The target was the thiol reductase thioredoxin from unclassified Halobacteriales.

Target sequence: MTVTLKDFYADWCGPCKTQDPILEDLSEEWTDVEFEKVNVDEQQDVANEYQVRSLPTLVVENDDGIVERFVGVTQAEDIEAAFEKAGA

Starting minibinder sequence: GEEKVSDEELEEFYKKYPEYKGLFSFAYEEIKEQNPEDVEEFAEDYLKNFIPDEEAREELKRLIEKALQ

This is the structural model for those sequences.
């Protein structure tokens, strides 16, 4: 089971910069989770596919599909719970 | 629609505020989708998340309102 966190962001998104250090810390702890950054201005097709309408948006997914979606700055505890739910 | 805001108007905004390049299209689509009853209030609350500069926020809000007419 591959668990991925998609981090949808843009350069104009101030709150995304608040989210970044939280995700950096998690990536060091959760080495089996793939952390993918998606710039919505550069990958509009991916943002549309995931119906991303505000930022930051985090999508936790596994081989079966989307497990959890977070809109707005999200704390590590909630993200970790989503990783466990996804099978990481 | 979005075509009511000229490419020149939008380019002028991004020249003045290059840090917000891309934000108009992203915000316009969301505000259009939500179709709020009070566009000015919704846009203000939405853009405050991304634009702390009141002047920049008012200028972009004006462009969005124009596009929605």
């Amino acid at each position: 089971m591959t668990v991925t966190l998609k981090d949808f962001y843009a350069d104009w998104c101030g709150p995304c910069k608040t989210q970044d250090p939280i995700l950096e810390d998690l990536s060091e702890e959760w080495t089996d989770v793939e952390f993918e950054k998606v710039n919505v201005d550069e990958q509009q097709d991916v943002a549309n596919e995931y119906q991303v309408r505000s930022l930051p948006t985090l999508v936790v997914e596994n081989d079966d599909g989307i497990v959890e979606r977070f809109v707005g700055v999200t704390q590590a505890e909630d993200i970790e719970a989503a990783f466990e739910k996804a099978g990481a | 629609g979005e075509e009511k805001v000229s490419d020149e108007e939008l380019e002028e905004f991004y020249k003045k505020y290059p840090e917000y390049k891309g934000l108009f299209s992203f915000a316009y689509e969301e505000i259009k989708e939500q179709n709020p009853e009070d566009v000015e209030e919704f846009a203000e609350d939405y853009l405050k998340n991304f634009i702390p500069d009141e002047e920049a926020r008012e200028e972009l809000k004006r462009l969005i309102e124009k596009a929605l007419q």

Every structure and binding outcome described here was predicted by computation rather than measured.

The first design carried K21L, in a binder loop where Lys21 only grazed the target's Trp12 and Asp41. This binder was predicted to underperform the starting design by a wide margin. No reliable bound arrangement emerged for it. Leucine removed a positive charge near the acidic Asp41, and since charges attract without close packing, the lysine may have contributed more than its light contact suggested.

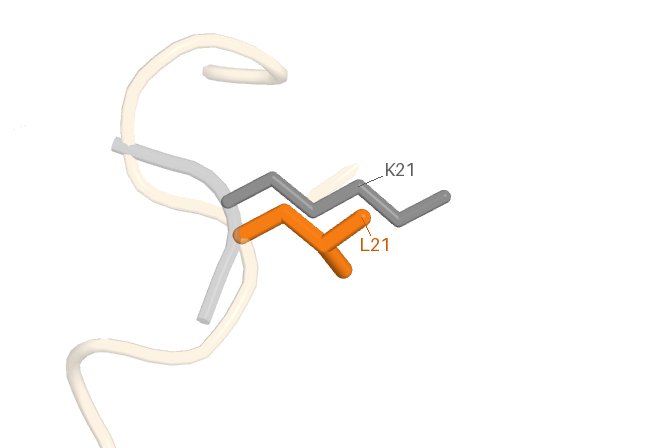
Close-up of K21L, with the old side chain in gray and the new in orange; target residues, blue in these close-ups, are too distant to appear here. In every panel, a dashed line is a polar contact in that particular model; the discussion ignores those that don't recur across predictions.

The mutation D7E lengthened Asp7, a residue in the binder's first helix with no persistent target contact. It likely left complex formation about unchanged and was not kept. Glu7 made no lasting contact either, as suited a swap that preserved the charge away from the interface.

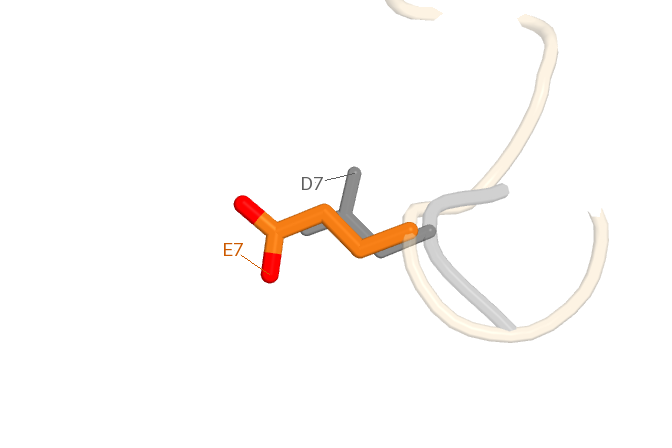
Close-up of D7E, with no target residue near enough to draw.

In the binder's second helix, F26I replaced Phe26, which rested against the target's Trp12, Val40, Val52, Arg53, Ser54 and Leu55. Predicted binding moved sharply downward. The binder could not be placed on the target with confidence. Isoleucine is hydrophobic too, but its shorter, branched side chain probably could not fill the space among these target loops as a flat ring did.

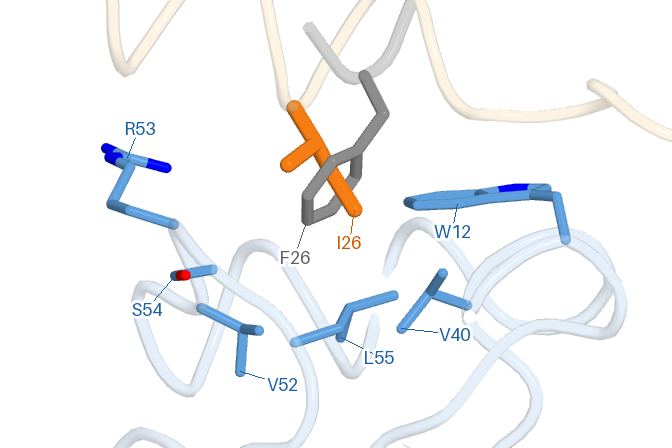
Close-up of F26I with target Trp12, Val40 and Val52 through Leu55.

With E65K, the charge was reversed at Glu65, which lay in the binder's fourth helix and did not consistently reach the target. The predicted effect on binding was essentially neutral, and the mutation was left behind. Lys65 also stayed clear, suggesting that charge at this position mattered little.

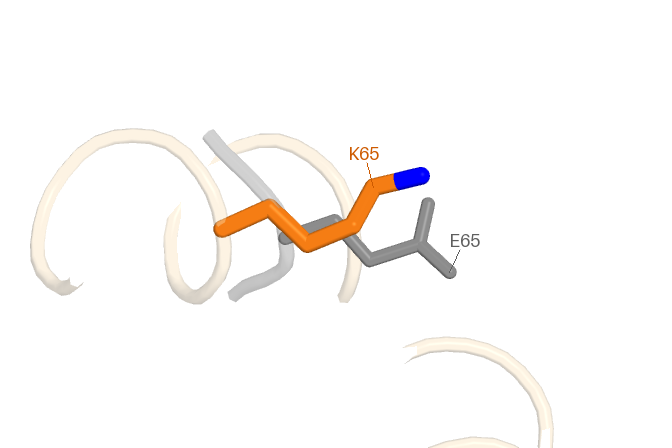
Close-up of E65K, with no target residue within drawing range.

Through F50L, the binder's third helix was modified where Phe50 pressed against the target's Trp12, Cys13 and Leu55. Predicted affinity fell steeply. The model of the complex was too uncertain to show new contacts. Leucine kept the hydrophobic character, so the loss pointed to the size or flat face of the ring.

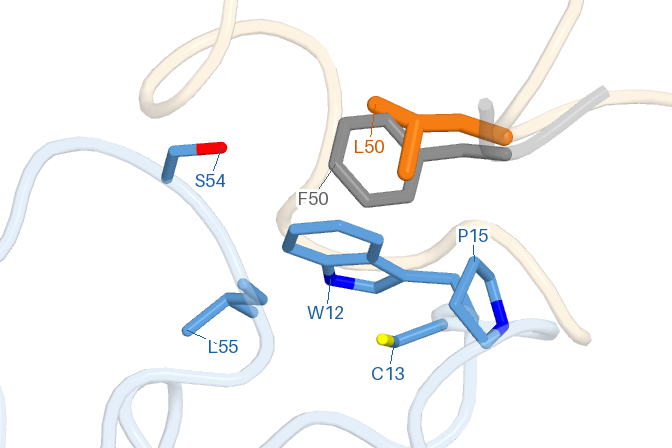
Close-up of F50L with target Trp12, Cys13, Pro15, Ser54 and Leu55.

The next design carried F50T, putting a small polar residue in place of the same ring beside target Trp12, Cys13 and Leu55. It was predicted to bind far less well than the starting sequence, still the best design so far. No convincing complex formed in the model. Threonine presumably covered too little of this largely nonpolar patch.

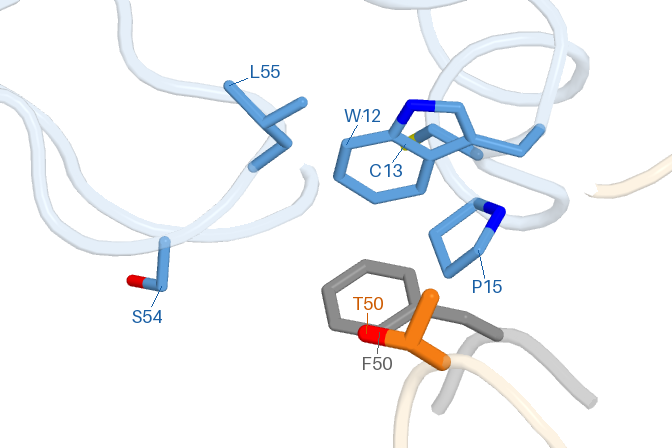
Close-up of F50T with target Trp12, Cys13, Pro15, Ser54 and Leu55.

The mutation F50Y added a hydroxyl to the binder's Phe50, at the tip of the ring that met target Trp12, Cys13 and Leu55. It was predicted to favor complex formation, and this became the best design so far. Tyr50 retained that packing and gained a hydrogen bond to the backbone of the target's Leu55. Loops often leave backbone groups available to a partner, and tyrosine probably helped by reaching one without giving up the aromatic surface.

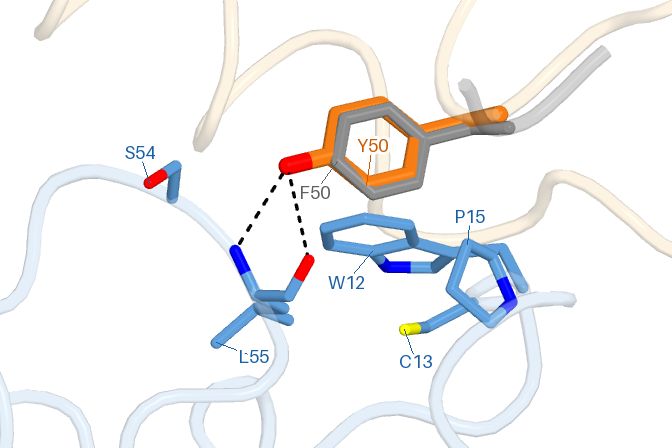
Close-up of F50Y with target Trp12, Cys13, Pro15, Ser54 and Leu55.

With Tyr50 in place, F26I was tried again, removing the binder ring that lay among target Trp12, Val40 and Val52 through Leu55. The direction of predicted binding was strongly downward. Once more there was no dependable bound structure. The hydrogen bond gained at binder position 50 apparently could not make up for losing Phe26.

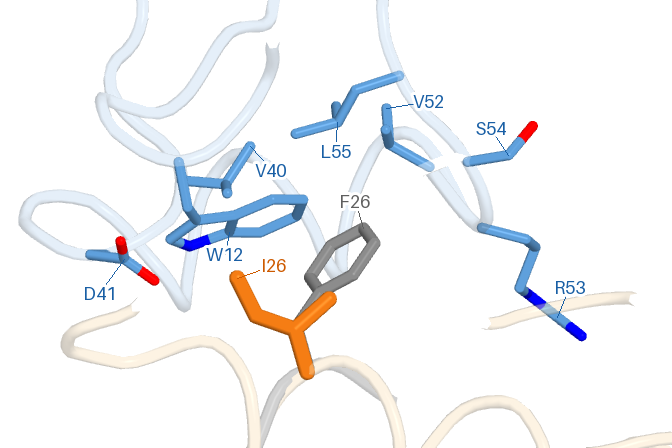
Close-up of F26I laid onto the earlier design's pose, with target Trp12, Val40, Asp41 and Val52 through Leu55.

In the binder's second helix, Q34E made an acid of Gln34, which had brushed the target's Arg53. The effect on predicted binding was positive, and Q34E was carried forward alongside F50Y. Glu34 held no steady contact with the target, so contacts did not explain the gain. A longer-range attraction to the positive Arg53 was one possibility.

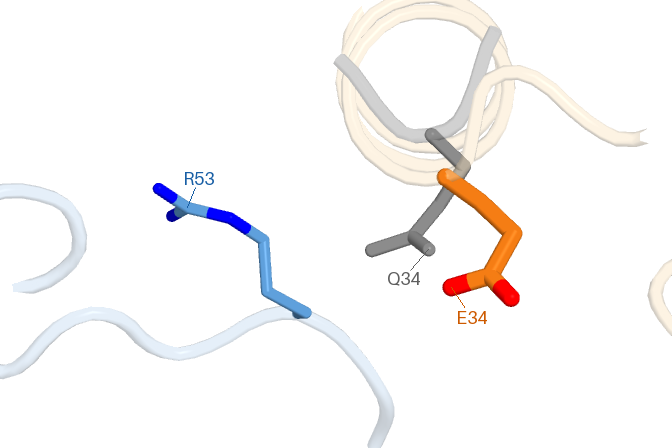
Close-up of Q34E with target Arg53.

The binder's loop was then modified through K21M, replacing the lysine at the fringe of target Trp12 and Asp41. Modelled affinity dropped greatly. The prediction settled on no trustworthy placement. Methionine is long and flexible like lysine but, like leucine, uncharged, which strengthened the inference that the positive charge mattered.

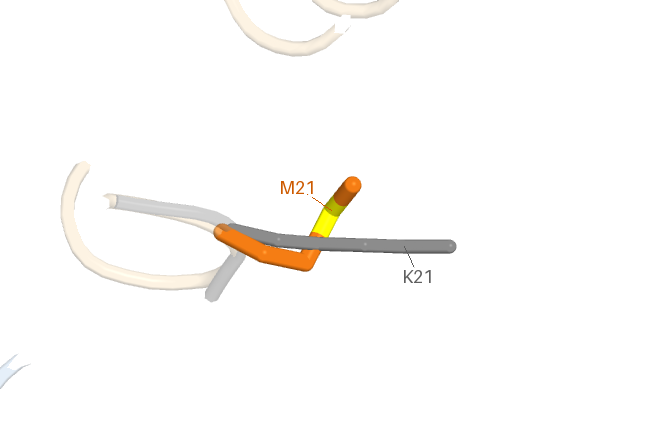
Close-up of K21M laid onto the earlier design's pose, with no target residue near enough to draw.

Another design carried Y46R in the binder's third helix, where Tyr46 formed a hydrogen bond to the backbone of target Arg53. It was predicted to fall far short of the best design so far. Arg46 merely skimmed the target's Arg53 and Ser54, the hydrogen bond was gone, and the binder's Phe26 lost its packing against target Val52. Tyr46 may therefore have helped hold this loop against the binder, and a new positive charge near Arg53 could have added repulsion.

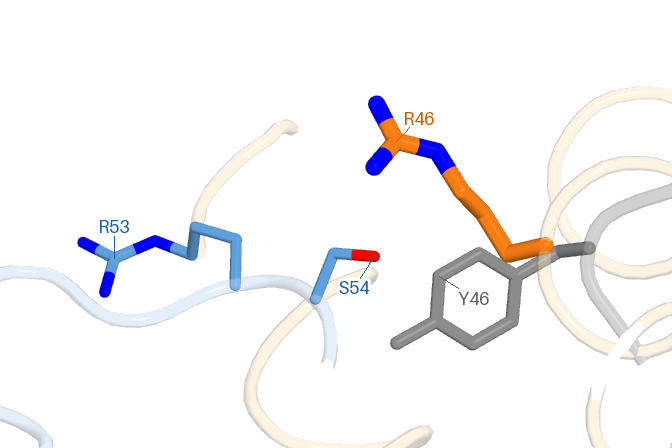
Close-up of Y46R with target Arg53 and Ser54.

The mutation F26Y put a hydroxyl on the binder's Phe26, amid target Trp12, Val40 and Val52 through Leu55. It likely disfavored complex formation, and heavily. Tyr26 still lay against Trp12, Val40 and Arg53 and made a hydrogen bond to the Val52 backbone, but it no longer packed with Val52, Ser54 or Leu55. Accommodating the hydroxyl probably shifted the ring out of a snug fit. The same chemical change had preserved the packing at binder position 50, whereas here the new bond seemed a poor trade for what was lost.

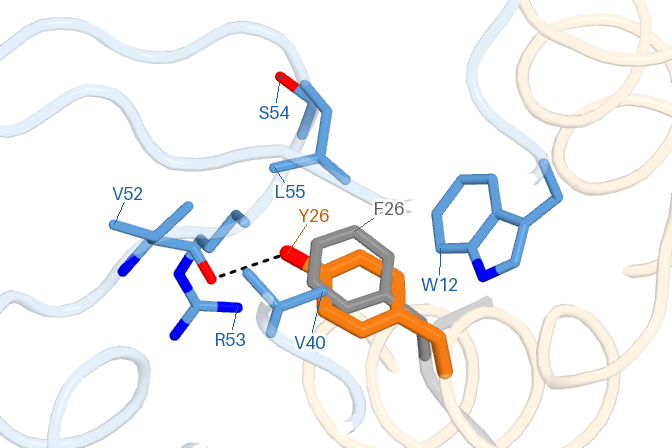
Close-up of F26Y with target Trp12, Val40 and Val52 through Leu55.

In the binder's loop, Y20M replaced Tyr20, which made only glancing contact with target Trp12. Predicted binding turned steeply downward. Met20 touched Trp12 just as lightly, so the contacts offered no explanation. The tyrosine might have supported the shape of the binder's own loop.

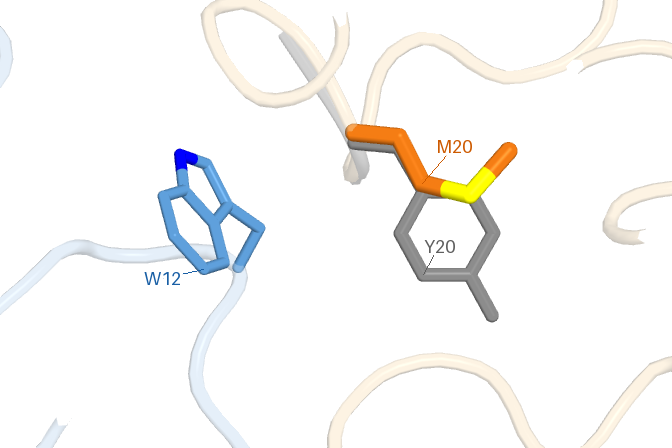
Close-up of Y20M with target Trp12.

With Y50I, the binder gave up the tyrosine that leaned on target Trp12, Cys13 and Leu55 and bonded to the Leu55 backbone. The computed effect on binding was strongly negative. No bound geometry could be assigned with confidence. Isoleucine lacked both ring and hydroxyl, and together with leucine and threonine it suggested that this position needed an aromatic side chain.

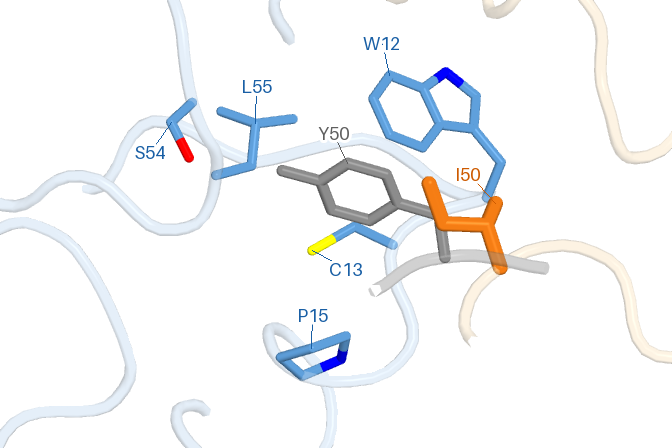
Close-up of Y50I with target Trp12, Cys13, Pro15, Ser54 and Leu55.

Through L23I, the binder's second helix was altered where Leu23 sat against target Trp12. Expected affinity held roughly steady, and leucine was retained. Ile23 packed against the same tryptophan, so this contact appeared to tolerate different branching in a hydrophobic side chain of equal size.

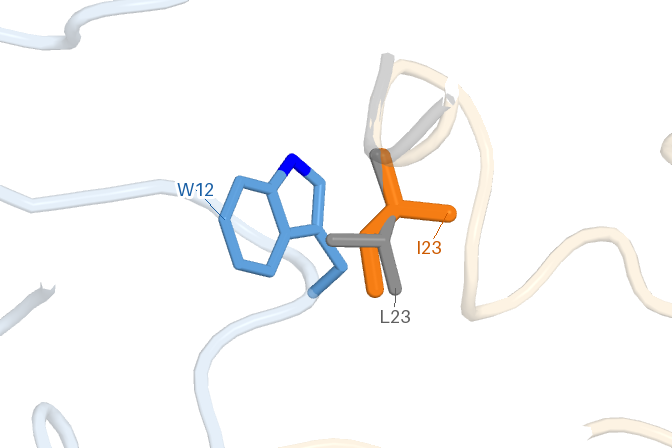
Close-up of L23I with target Trp12.

The following design carried F26S, exchanging the binder ring that contacted target Trp12, Val40 and Val52 through Leu55 for serine. In predicted binding it greatly underperformed the best design so far. Its position on the target remained unresolved. Serine probably left the space mostly empty, and with isoleucine and tyrosine also faring poorly, the site seemed closely matched to phenylalanine.

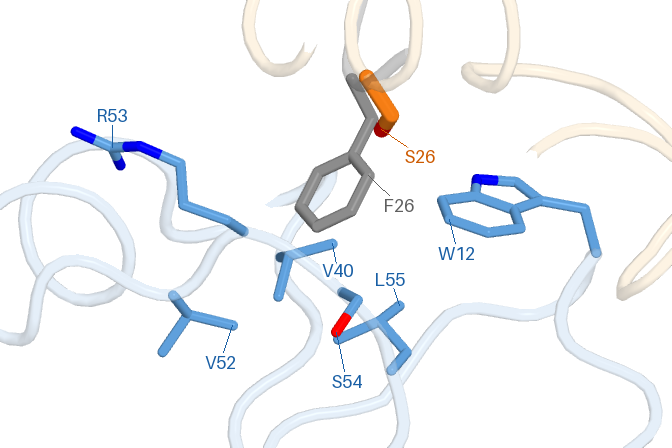
Close-up of F26S laid onto the earlier design's pose, with target Trp12, Val40 and Val52 through Leu55.

The mutation K21E reversed the charge of the binder's Lys21, which lightly met target Trp12 and Asp41. It was predicted to disfavor complex formation severely. Glu21 still grazed both residues, while the binder's Phe26 lost its packing with target Val52. Repulsion from Asp41 may have nudged the binder out of position. All three replacements of Lys21 had removed its positive charge, the simplest common explanation for their losses.

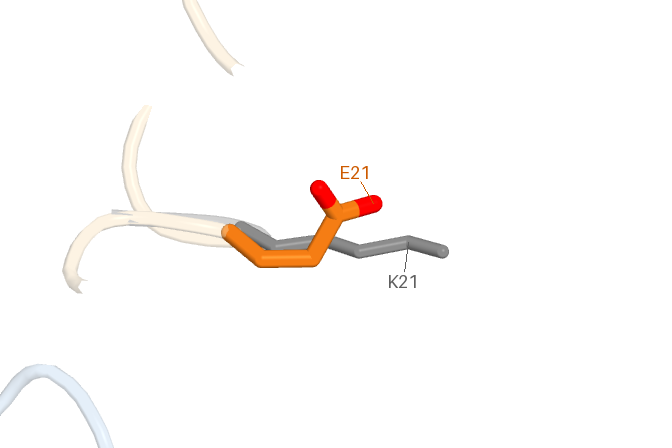
Close-up of K21E, with no target residue close enough to appear.

Next, Y20E placed an acid in the binder's loop where Tyr20 skirted target Trp12. Computed binding went down by a large margin. Glu20 kept the same faint contact, again leaving the result unexplained. Since both a nonpolar and a charged replacement had fared badly, the tyrosine plausibly had a structural role that neither could fill.

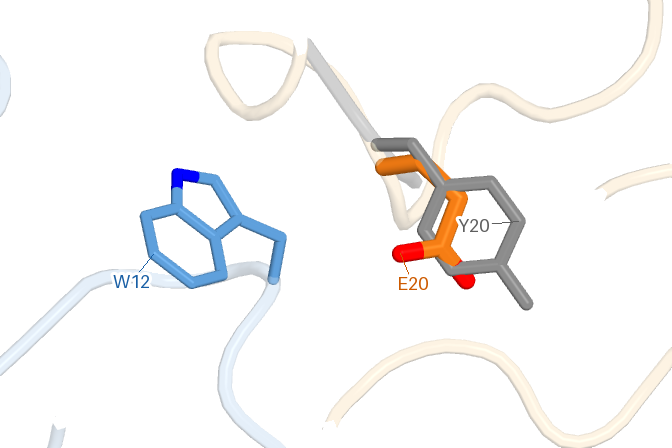
Close-up of Y20E with target Trp12.

In the binder's second helix, E30N substituted a shorter, neutral amide for Glu30, which lay against target Arg53. The predicted effect on binding was positive, and the mutation was kept. Asn30 maintained the packing and added a hydrogen bond to the Arg53 backbone. An acid might look like the natural partner for arginine, but Glu30 had shown no salt bridge to it, and asparagine probably offered a better length and bonding group for the main chain.

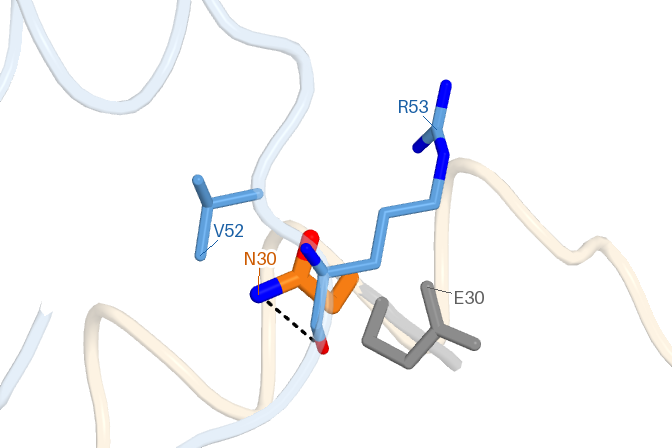
Close-up of E30N with target Val52 and Arg53.

That design was the best overall, combining E30N, Q34E and F50Y. It was predicted to bind far better than the starting design, and its interface was modelled with confidence.

Final sequence: GEEKVSDEELEEFYKKYPEYKGLFSFAYENIKEENPEDVEEFAEDYLKNYIPDEEAREELKRLIEKALQ

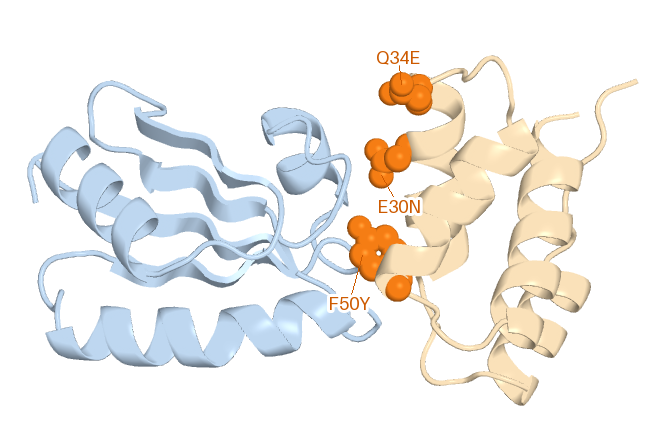
The whole final complex, with the target in pale blue, the binder in pale orange and the side chains changed by E30N, Q34E and F50Y as orange spheres.

Taken together, the predictions favored a binder that set aromatic rings against the target's Trp12 and its loop from Val52 to Leu55. Binder position 26 did best with phenylalanine and position 50 with tyrosine, while position 23 accepted either leucine or isoleucine against Trp12. Around this core they favored hydrogen bonds to the target's backbone, from binder Asn30 and Tyr46 to Arg53 and from binder Tyr50 to Leu55. The binder's Glu33 kept a salt bridge to target Arg53, although no mutation tested its worth. At the binder's margins, glutamate was preferred at position 34, lysine at 21 and tyrosine at 20, despite little or no direct contact.

The predictions argued against nonaromatic residues at binder positions 26 and 50, against arginine at 46, and against treating Tyr20 or Lys21 as dispensable. They favored an added hydrogen bond where that side chain's packing survived, as at positions 30 and 50, and disfavored one that came at the cost of packing, as with tyrosine at 26.